A methionine on a helix stands out from the small, mostly loop-borne residues at this site on Deinococcus superoxide dismutase, the target of a 93-residue minibinder.

Target sequence: MLKVLALPTLALALSACSMSMMAKPMDYTLAKQPAGNALSSSGTVSITRSSDMVMTTAKVMGLAPNTYYVAHYHVQGAASTDACASGGAPIMSSKIVGMSDASGMVTLTGSVAAADVMSATYFNIHTASDAAGTPADAGVSCTAIGKMM

Starting binder: PPPPSPEEKREMLEYLQNNPEARRAFLDFLRELEDYLRRGKEIVVNGRRLRGEEDYEEFREFREDAEDVLEGRIEGPPEEFLRAMYSLYLMLR

The predicted pose of the binder on its target:
């Protein structure tokens, strides 16, 4: 019985080992944006890249309580060399929506195909007006990021 | 959060009408969303879910009308139209 299971177990071990050795998170500090000027918000976004996918975890505190937030990766826009101020298009497949708790803390977690965000230059978080992530402002927290590839 | 004020929508409209590079970026974004819907994806505009199979032609008409408004060919767009434009304008941030 154990000898028969060894072949499937070996195949799974090789796959798991390969994925583990490639994944290392990169952390970025989120900077407050003009729409968040009345807030005392601070946060980080942790980005884990592999050949197939990008996993994102943003943790932000000091937000309005019990409020929806929406985030996307964006490509570089033309309005500024400062990526967060560049007005670039959102990468729609990267959308993450979450609700802050009573203390004003939110955790936004999502995954997206690496090919979809390969050209992204920044990650922006907006207040959202509903659970579907309709933006209600131009953004409260943002960070420039390196090229995803 | 409260709906956008008439002043905020007017400021967006004036900005896009008077800034050709910003106008082009906004209209290019609308074309990207049209392509996204054409591929069978969905978006949310002003709380309404649009699905590529069912709503693609309606969004294309909206984009064409938005271009006409921003190029000055149509004046006095309805409040609901400006509200939809503003919702998408915020996404471009």
């Amino acid at each position: 019985m154990l000898k028969v299971l060894a072949l499937p177990t070996l195949a799974l071990a090789l796959s798991a080992c390969s994925m583990s050795m490639m994944a290392k998170p990169m952390d970025y500090t989120l900077a407050k944006q003009p729409a968040g000027n009345a807030l005392s918000s601070s946060g980080t976004v942790s980005i884990t890249r592999s050949s197939d996918m990008v996993m994102t975890t943003a943790k932000v505190m000091g937000l309005a309580p019990n409020t929806y937030y929406v985030a996307h990766y964006h490509v570089q826009g033309a309005a500024s060399t400062d990526a967060c101020a560049s007005g670039g298009a959102p990468i729609m497949s990267s959308k993450i929506v979450g609700m802050s708790d009573a203390s004003g803390m939110v955790t936004l977690t999502g995954s997206v195909a690496a090919a979809d965000v390969m050209s992204a230059t920044y990650f922006n978080i907006h207040t959202a007006s509903d659970a579907a992530g309709t933006p209600a402002d131009a953004g409260v927290s943002c960070t420039a990021i390196g090229k995803m590839m | 959060p409260p709906p956008p004020s008439p002043e905020e929508k007017r400021e967006m409209l004036e900005y896009l009408q008077n800034n050709p590079e910003a106008r082009r970026a906004f209209l290019d974004f609308l074309r990207e969303l049209e392509d996204y819907l054409r591929r069978g994806k969905e978006i949310v505009v002003n709380g309404r879910r649009l699905r590529g199979e069912e709503d693609y032609e309606e969004f294309r008409e909206f984009r064409e009308d938005a271009e006409d408004v921003l190029e000055g060919r149509i004046e006095g767009p309805p409040e609901e139209f400006l509200r939809a434009m503003y919702s998408l304008y915020l996404m471009l941030r």

That methionine, target Met92, meets binder Leu33 and Tyr36 from helix 2 and Met91 from helix 4. Nearby, binder Leu90 lies along the target loop from Pro135 to Ala138. Every structure and outcome here comes from computation, with nothing measured in the laboratory. Each trial mutates the working design, the best binder so far, and is compared with it.

## Trial 1: Y36I

What happens when isoleucine replaces the tyrosine on helix 2?

Prediction: Y36I is expected to reduce affinity greatly. Binder Tyr36 rests against target Met92, whereas the variant cannot be placed reliably. Aromatic rings pair well with methionine sulfur, and a shorter, branched side chain probably cannot offer the same surface.

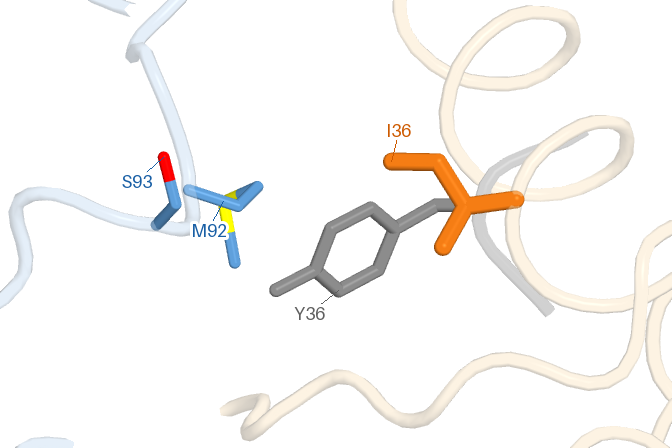
Y36I overlaid on the earlier pose, with the old side chain gray, the new one orange and target Met92 and Ser93 blue. Each close-up shows one of several predicted models, with close polar atoms joined by dashes; the discussion ignores those that don't recur across predictions.

## Trial 2: N46H/R93T

How does the binder fare with a loop histidine and a C-terminal threonine?

Prediction: N46H/R93T ranks far worse. Binder Asn46 only grazes target Thr134, while binder Arg93 contacts target Ala138 and hydrogen-bonds through its backbone to target Tyr122 and Asn124. The variant has no dependable pose, and neither mutation can be singled out.

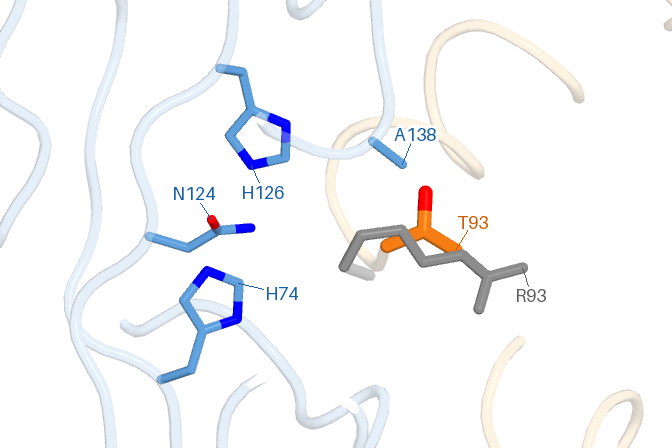
R93T overlaid on the earlier pose, near target His74, Asn124, His126 and Ala138.

## Trial 3: E32W/N46L

What if two polar residues at the interface rim become hydrophobic?

Prediction: E32W/N46L is a large predicted loss. Binder Glu32 and Asn46 merely brush target Ala89 and Thr134, respectively, yet the variant's placement becomes uncertain. Such light contacts do not explain the result.

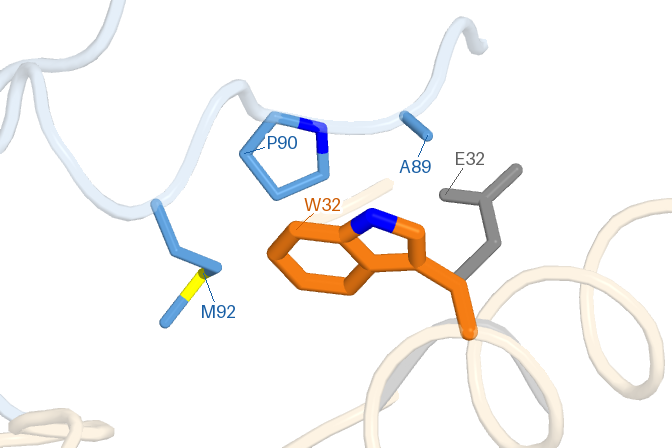
E32W superimposed on the earlier pose, beside target Ala89, Pro90 and Met92.

## Trial 4: S87Y/L92T

What do tyrosine and threonine do on helix 4?

Prediction: S87Y/L92T is far inferior by the score. Binder Ser87 skims target Thr134 and binder Leu92 sits against target Ala89, but the variant finds no convincing position. Crowding by tyrosine or threonine's weaker helix preference could contribute.

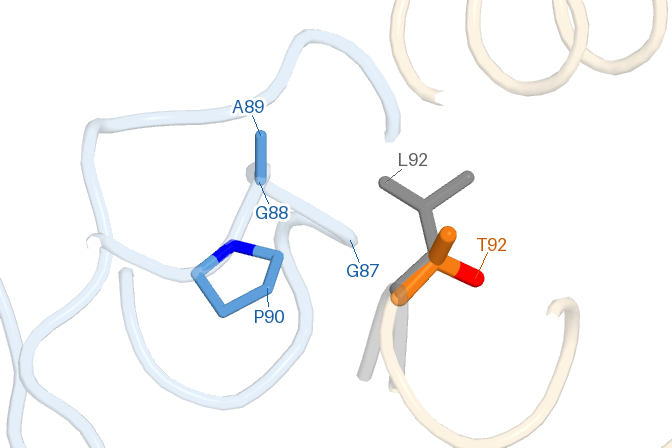
L92T overlaid on the earlier pose, with target Gly87 through Pro90.

## Trial 5: E32V/M91W

What follows from valine on helix 2 and tryptophan on helix 4?

Prediction: E32V/M91W is predicted to be very harmful. Binder Met91 nestles against target Met92 and Pro135, while binder Glu32 hardly reaches target Ala89. No reliable complex emerges for the variant. A rigid indole may not fit where flexible methionine does, though valine could also be responsible.

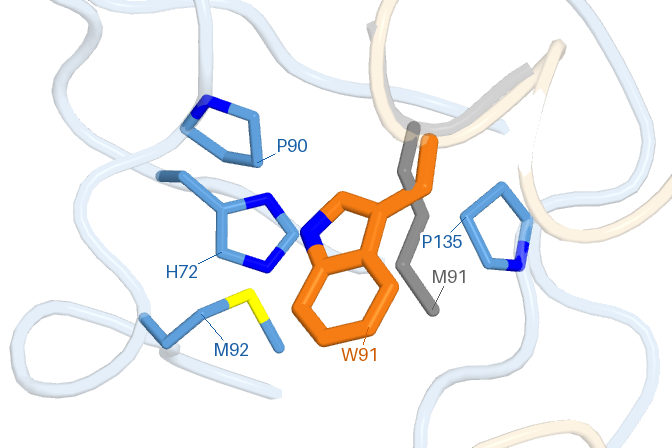
M91W placed on the earlier pose, among target His72, Pro90, Met92 and Pro135.

## Trial 6: V44D

How does a negative charge on strand 1 affect the design?

Prediction: V44D is expected to enhance affinity. Binder Asp44 keeps valine's contact with target Ala132 and adds a salt bridge to target Lys95, the likely source of the gain. The working design now carries V44D.

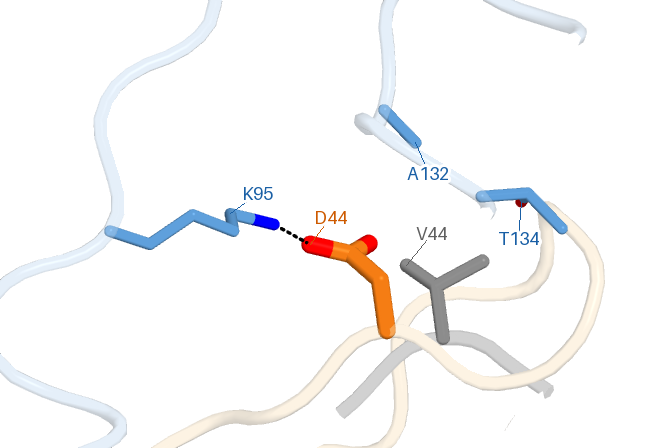
V44D with target Lys95, Ala132 and Thr134.

## Trial 7: D44V/R83D

What if valine returns to strand 1 while helix 4 acquires an aspartate?

Prediction: D44V/R83D ranks worse. Binder Val44 still touches target Ala132, but the salt bridge to target Lys95 disappears. Binder position 83 has no consistent target contact in either form. Given trial 6, the lost charge pair is the likelier cause, and Asp44 stays.

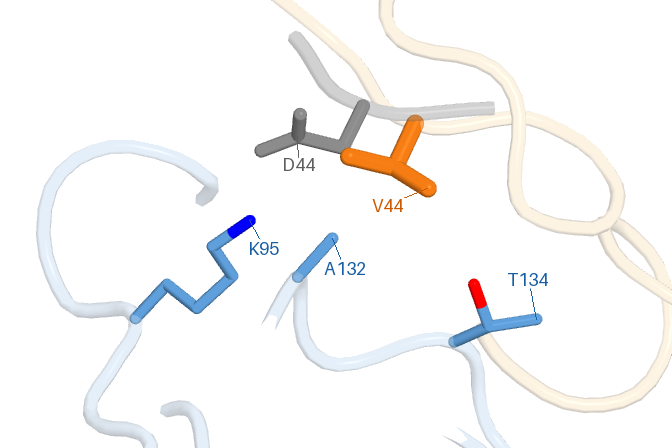
D44V beside target Lys95, Ala132 and Thr134.

## Trial 8: P1N/N46A

What comes of an N-terminal asparagine and a loop alanine?

Prediction: P1N/N46A brings a large predicted loss. Binder Pro1 lies against target Thr127, Ser129 and Ala136. Asparagine retains only Ala136 of these, although it hydrogen-bonds to the backbone of target Ala128. Binder Ala46 still grazes target Thr134 but no longer Asp130. The new bond may not repay the lost packing, but the mutations' effects cannot be separated.

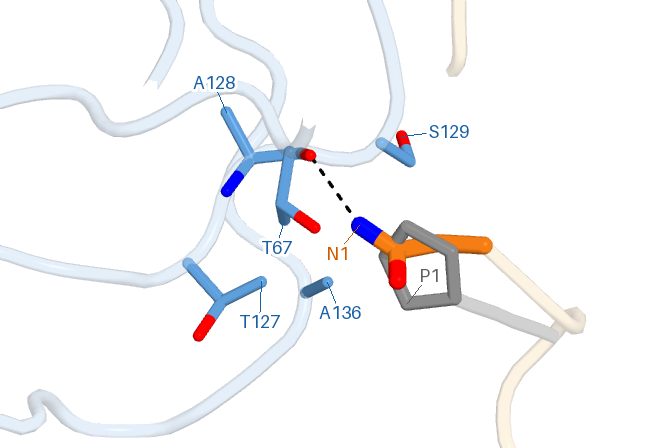
P1N with target Thr127, Ala128, Ser129 and Ala136.

## Trial 9: G76K/R93Q

How do a loop lysine and a C-terminal glutamine compare with the working design?

Prediction: G76K/R93Q is superior by the score. Binder Gln93 preserves the backbone hydrogen bonds to target Tyr122 and Asn124 and the contact with target Ala138. Binder position 76 makes no lasting target contact before or after, so the contacts leave the gain unexplained. Both mutations carry forward.

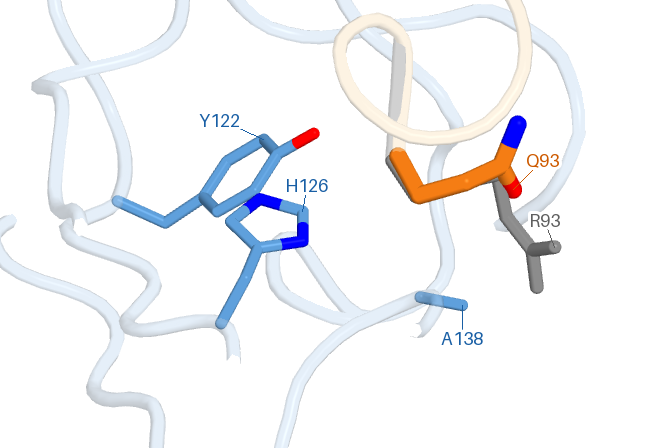
R93Q near target Tyr122, His126 and Ala138.

## Trial 10: Y36R

What happens when arginine replaces the tyrosine on helix 2?

Prediction: Y36R is expected to reduce affinity sharply. With binder Tyr36 no longer against target Met92, the pose again becomes unreliable. Since neither hydrophobic isoleucine nor long, charged arginine substitutes, the aromatic ring probably matters.

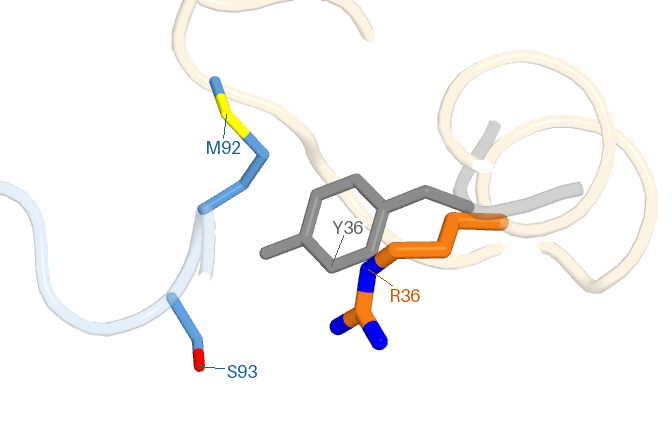
Y36R overlaid on the earlier pose, beside target Met92 and Ser93.

## Trial 11: E32A/L92F

What is the effect of alanine on helix 2 with phenylalanine on helix 4?

Prediction: E32A/L92F ranks far worse. Binder Ala32 gives up a light touch on target Ala89, while binder Phe92 covers target Gly88 and Ala89, and binder Phe29 also reaches Ala89. Elsewhere, binder Ile43 leaves target Met92, binder Met91 leaves target His72, and binder Gln93 loses its backbone bond to target Asn124. The added packing may come at the cost of a shifted interface.

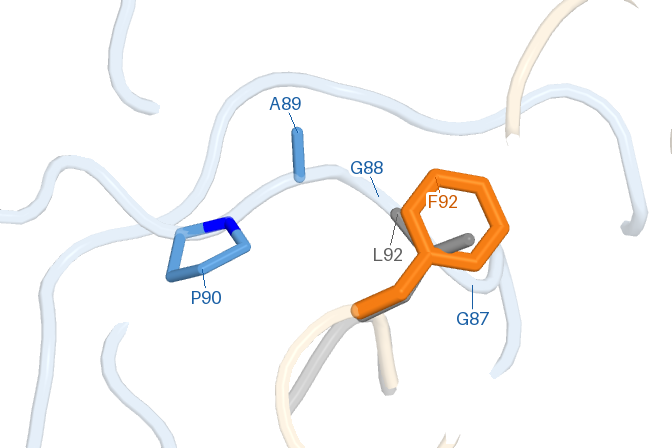
L92F with target Gly87 through Pro90.

## Trial 12: P1Y/L90V

What if the N-terminal residue grows and a helix 4 leucine shrinks?

Prediction: P1Y/L90V is predicted to be strongly harmful. Binder Tyr1 keeps proline's partners, but binder Val90 no longer reaches target Ala138. Also lost are binder Gly47's backbone bond to target Thr134 and binder Met91's contact with target His72. Valine may be too short to span the target loop, though tyrosine could share responsibility.

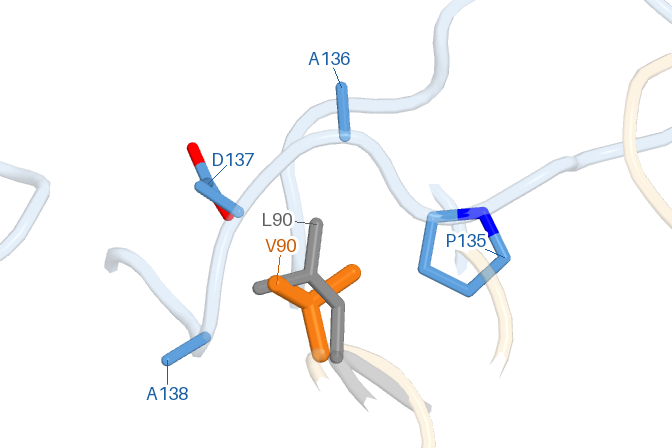
L90V along target Pro135 through Ala138.

## Trial 13: N46Y/L92V

How does a loop tyrosine combine with valine on helix 4?

Prediction: N46Y/L92V is predicted to be harmless, ranking about level. Binder Tyr46 brushes target Thr134, and binder Val92 trades packing against target Ala89 for a hydrogen bond between its backbone and that of target Gly88. Binder Met91 loses target His72 and Pro90, so gains and losses may cancel. The working design is unchanged.

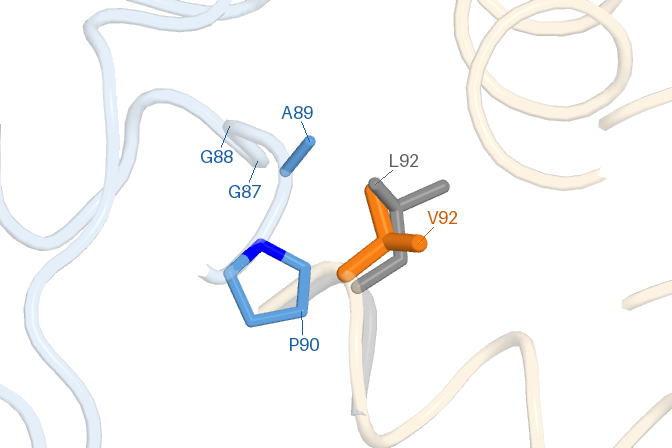
L92V beside target Gly87 through Pro90.

## Trial 14: I74E/L92M

What do a loop glutamate and a methionine on helix 4 bring?

Prediction: I74E/L92M is a predicted gain. Where binder Leu92 presses on target Ala89, the new methionine lightly touches target His74, Gly87 through Pro90, and Tyr122. Its flexible chain may follow this surface better. Binder position 74 has no persistent target contact either way, but an indirect effect remains possible. Both mutations join the working design.

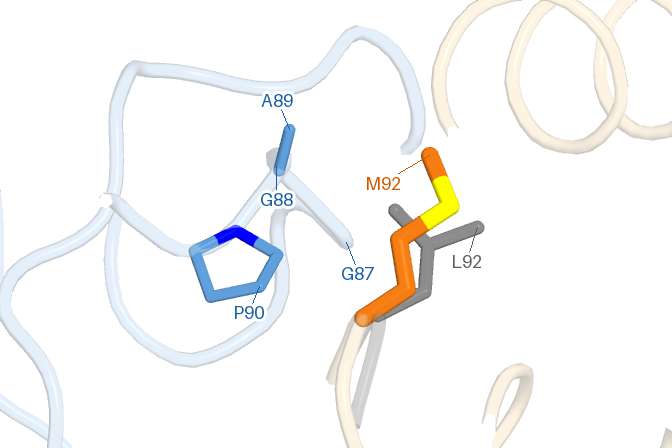
L92M with target Gly87 through Pro90.

## Trial 15: M91L

What changes when leucine takes binder position 91?

Prediction: M91L leaves predicted affinity about the same. Binder Leu91 holds target Met92 and Pro135 but not Pro90, while binder Phe29 picks up target Ala89. A similarly sized hydrophobic residue seems sufficient. The working design keeps Met91.

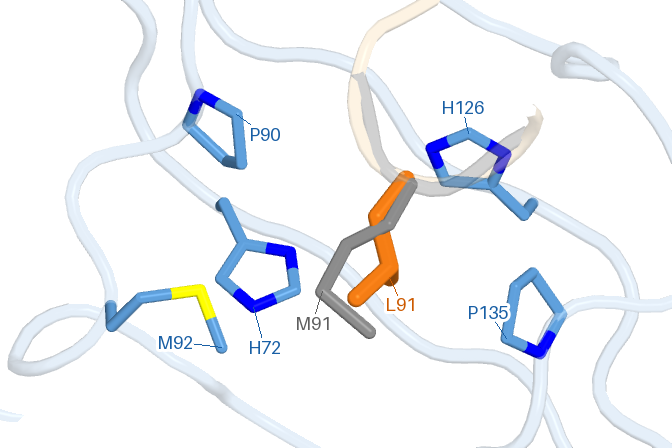
M91L among target His72, Pro90, Met92, His126 and Pro135.

## Trial 16: L33K/D44G

How does the binder respond to lysine on helix 2 and glycine on strand 1?

Prediction: L33K/D44G is far inferior by the score, with no trustworthy pose. Lysine puts a charge where binder Leu33 meets hydrophobic target Met92, and glycine removes the side chain that pairs with target Lys95. Either could account for the loss.

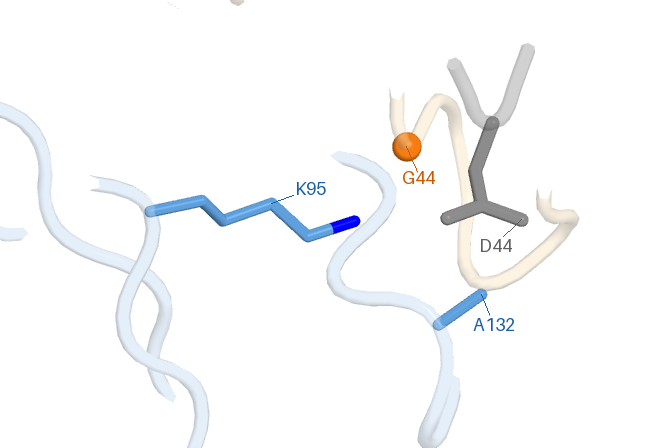
D44G overlaid on the earlier pose, near target Lys95 and Ala132.

## What the target wants

The best design carries V44D/I74E/G76K/L92M/R93Q, ranks far better than the start and has a confidently predicted interface.

Final binder: PPPPSPEEKREMLEYLQNNPEARRAFLDFLRELEDYLRRGKEIDVNGRRLRGEEDYEEFREFREDAEDVLEGREEKPPEEFLRAMYSLYLMMQ

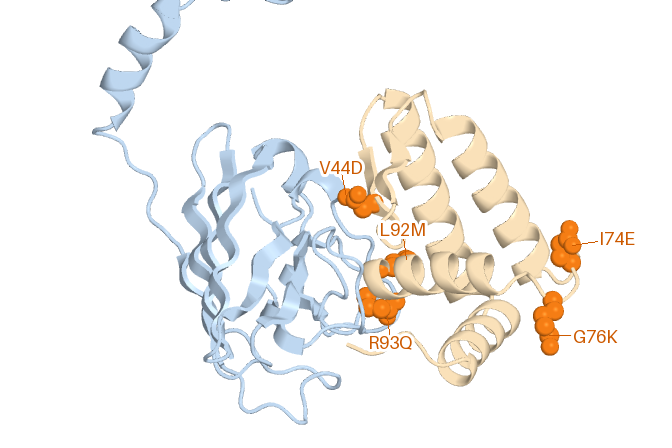
The final complex, with the target pale blue, the binder pale orange and side chains that differ from the start as orange spheres.

The predictions favor a hydrophobic cradle for target Met92, built from binder Phe29, Leu33, Tyr36, Ile43 and Met91. Single mutations give the clearest guidance: tyrosine at binder position 36, methionine or leucine at 91, and aspartate at 44 to pair with target Lys95.

Around this core, the favored design keeps binder Leu90 along target Pro135 through Ala138, and binder Pro1 against target Thr127, Ser129 and Ala136. Backbone hydrogen bonds run from binder Gly47 to target Thr134 and from binder Gln93 to target Tyr122 and Asn124. Binder Met92 and Gln93 are favored only as tested, alongside Glu74 and Lys76.

The predictions argue against isoleucine or arginine at binder position 36. Less certainly, since the evidence comes from paired mutations, they discourage a charge at 33, a shorter residue at 90, bulky aromatics at 91 or 92, and replacing binder Pro1 or Glu32.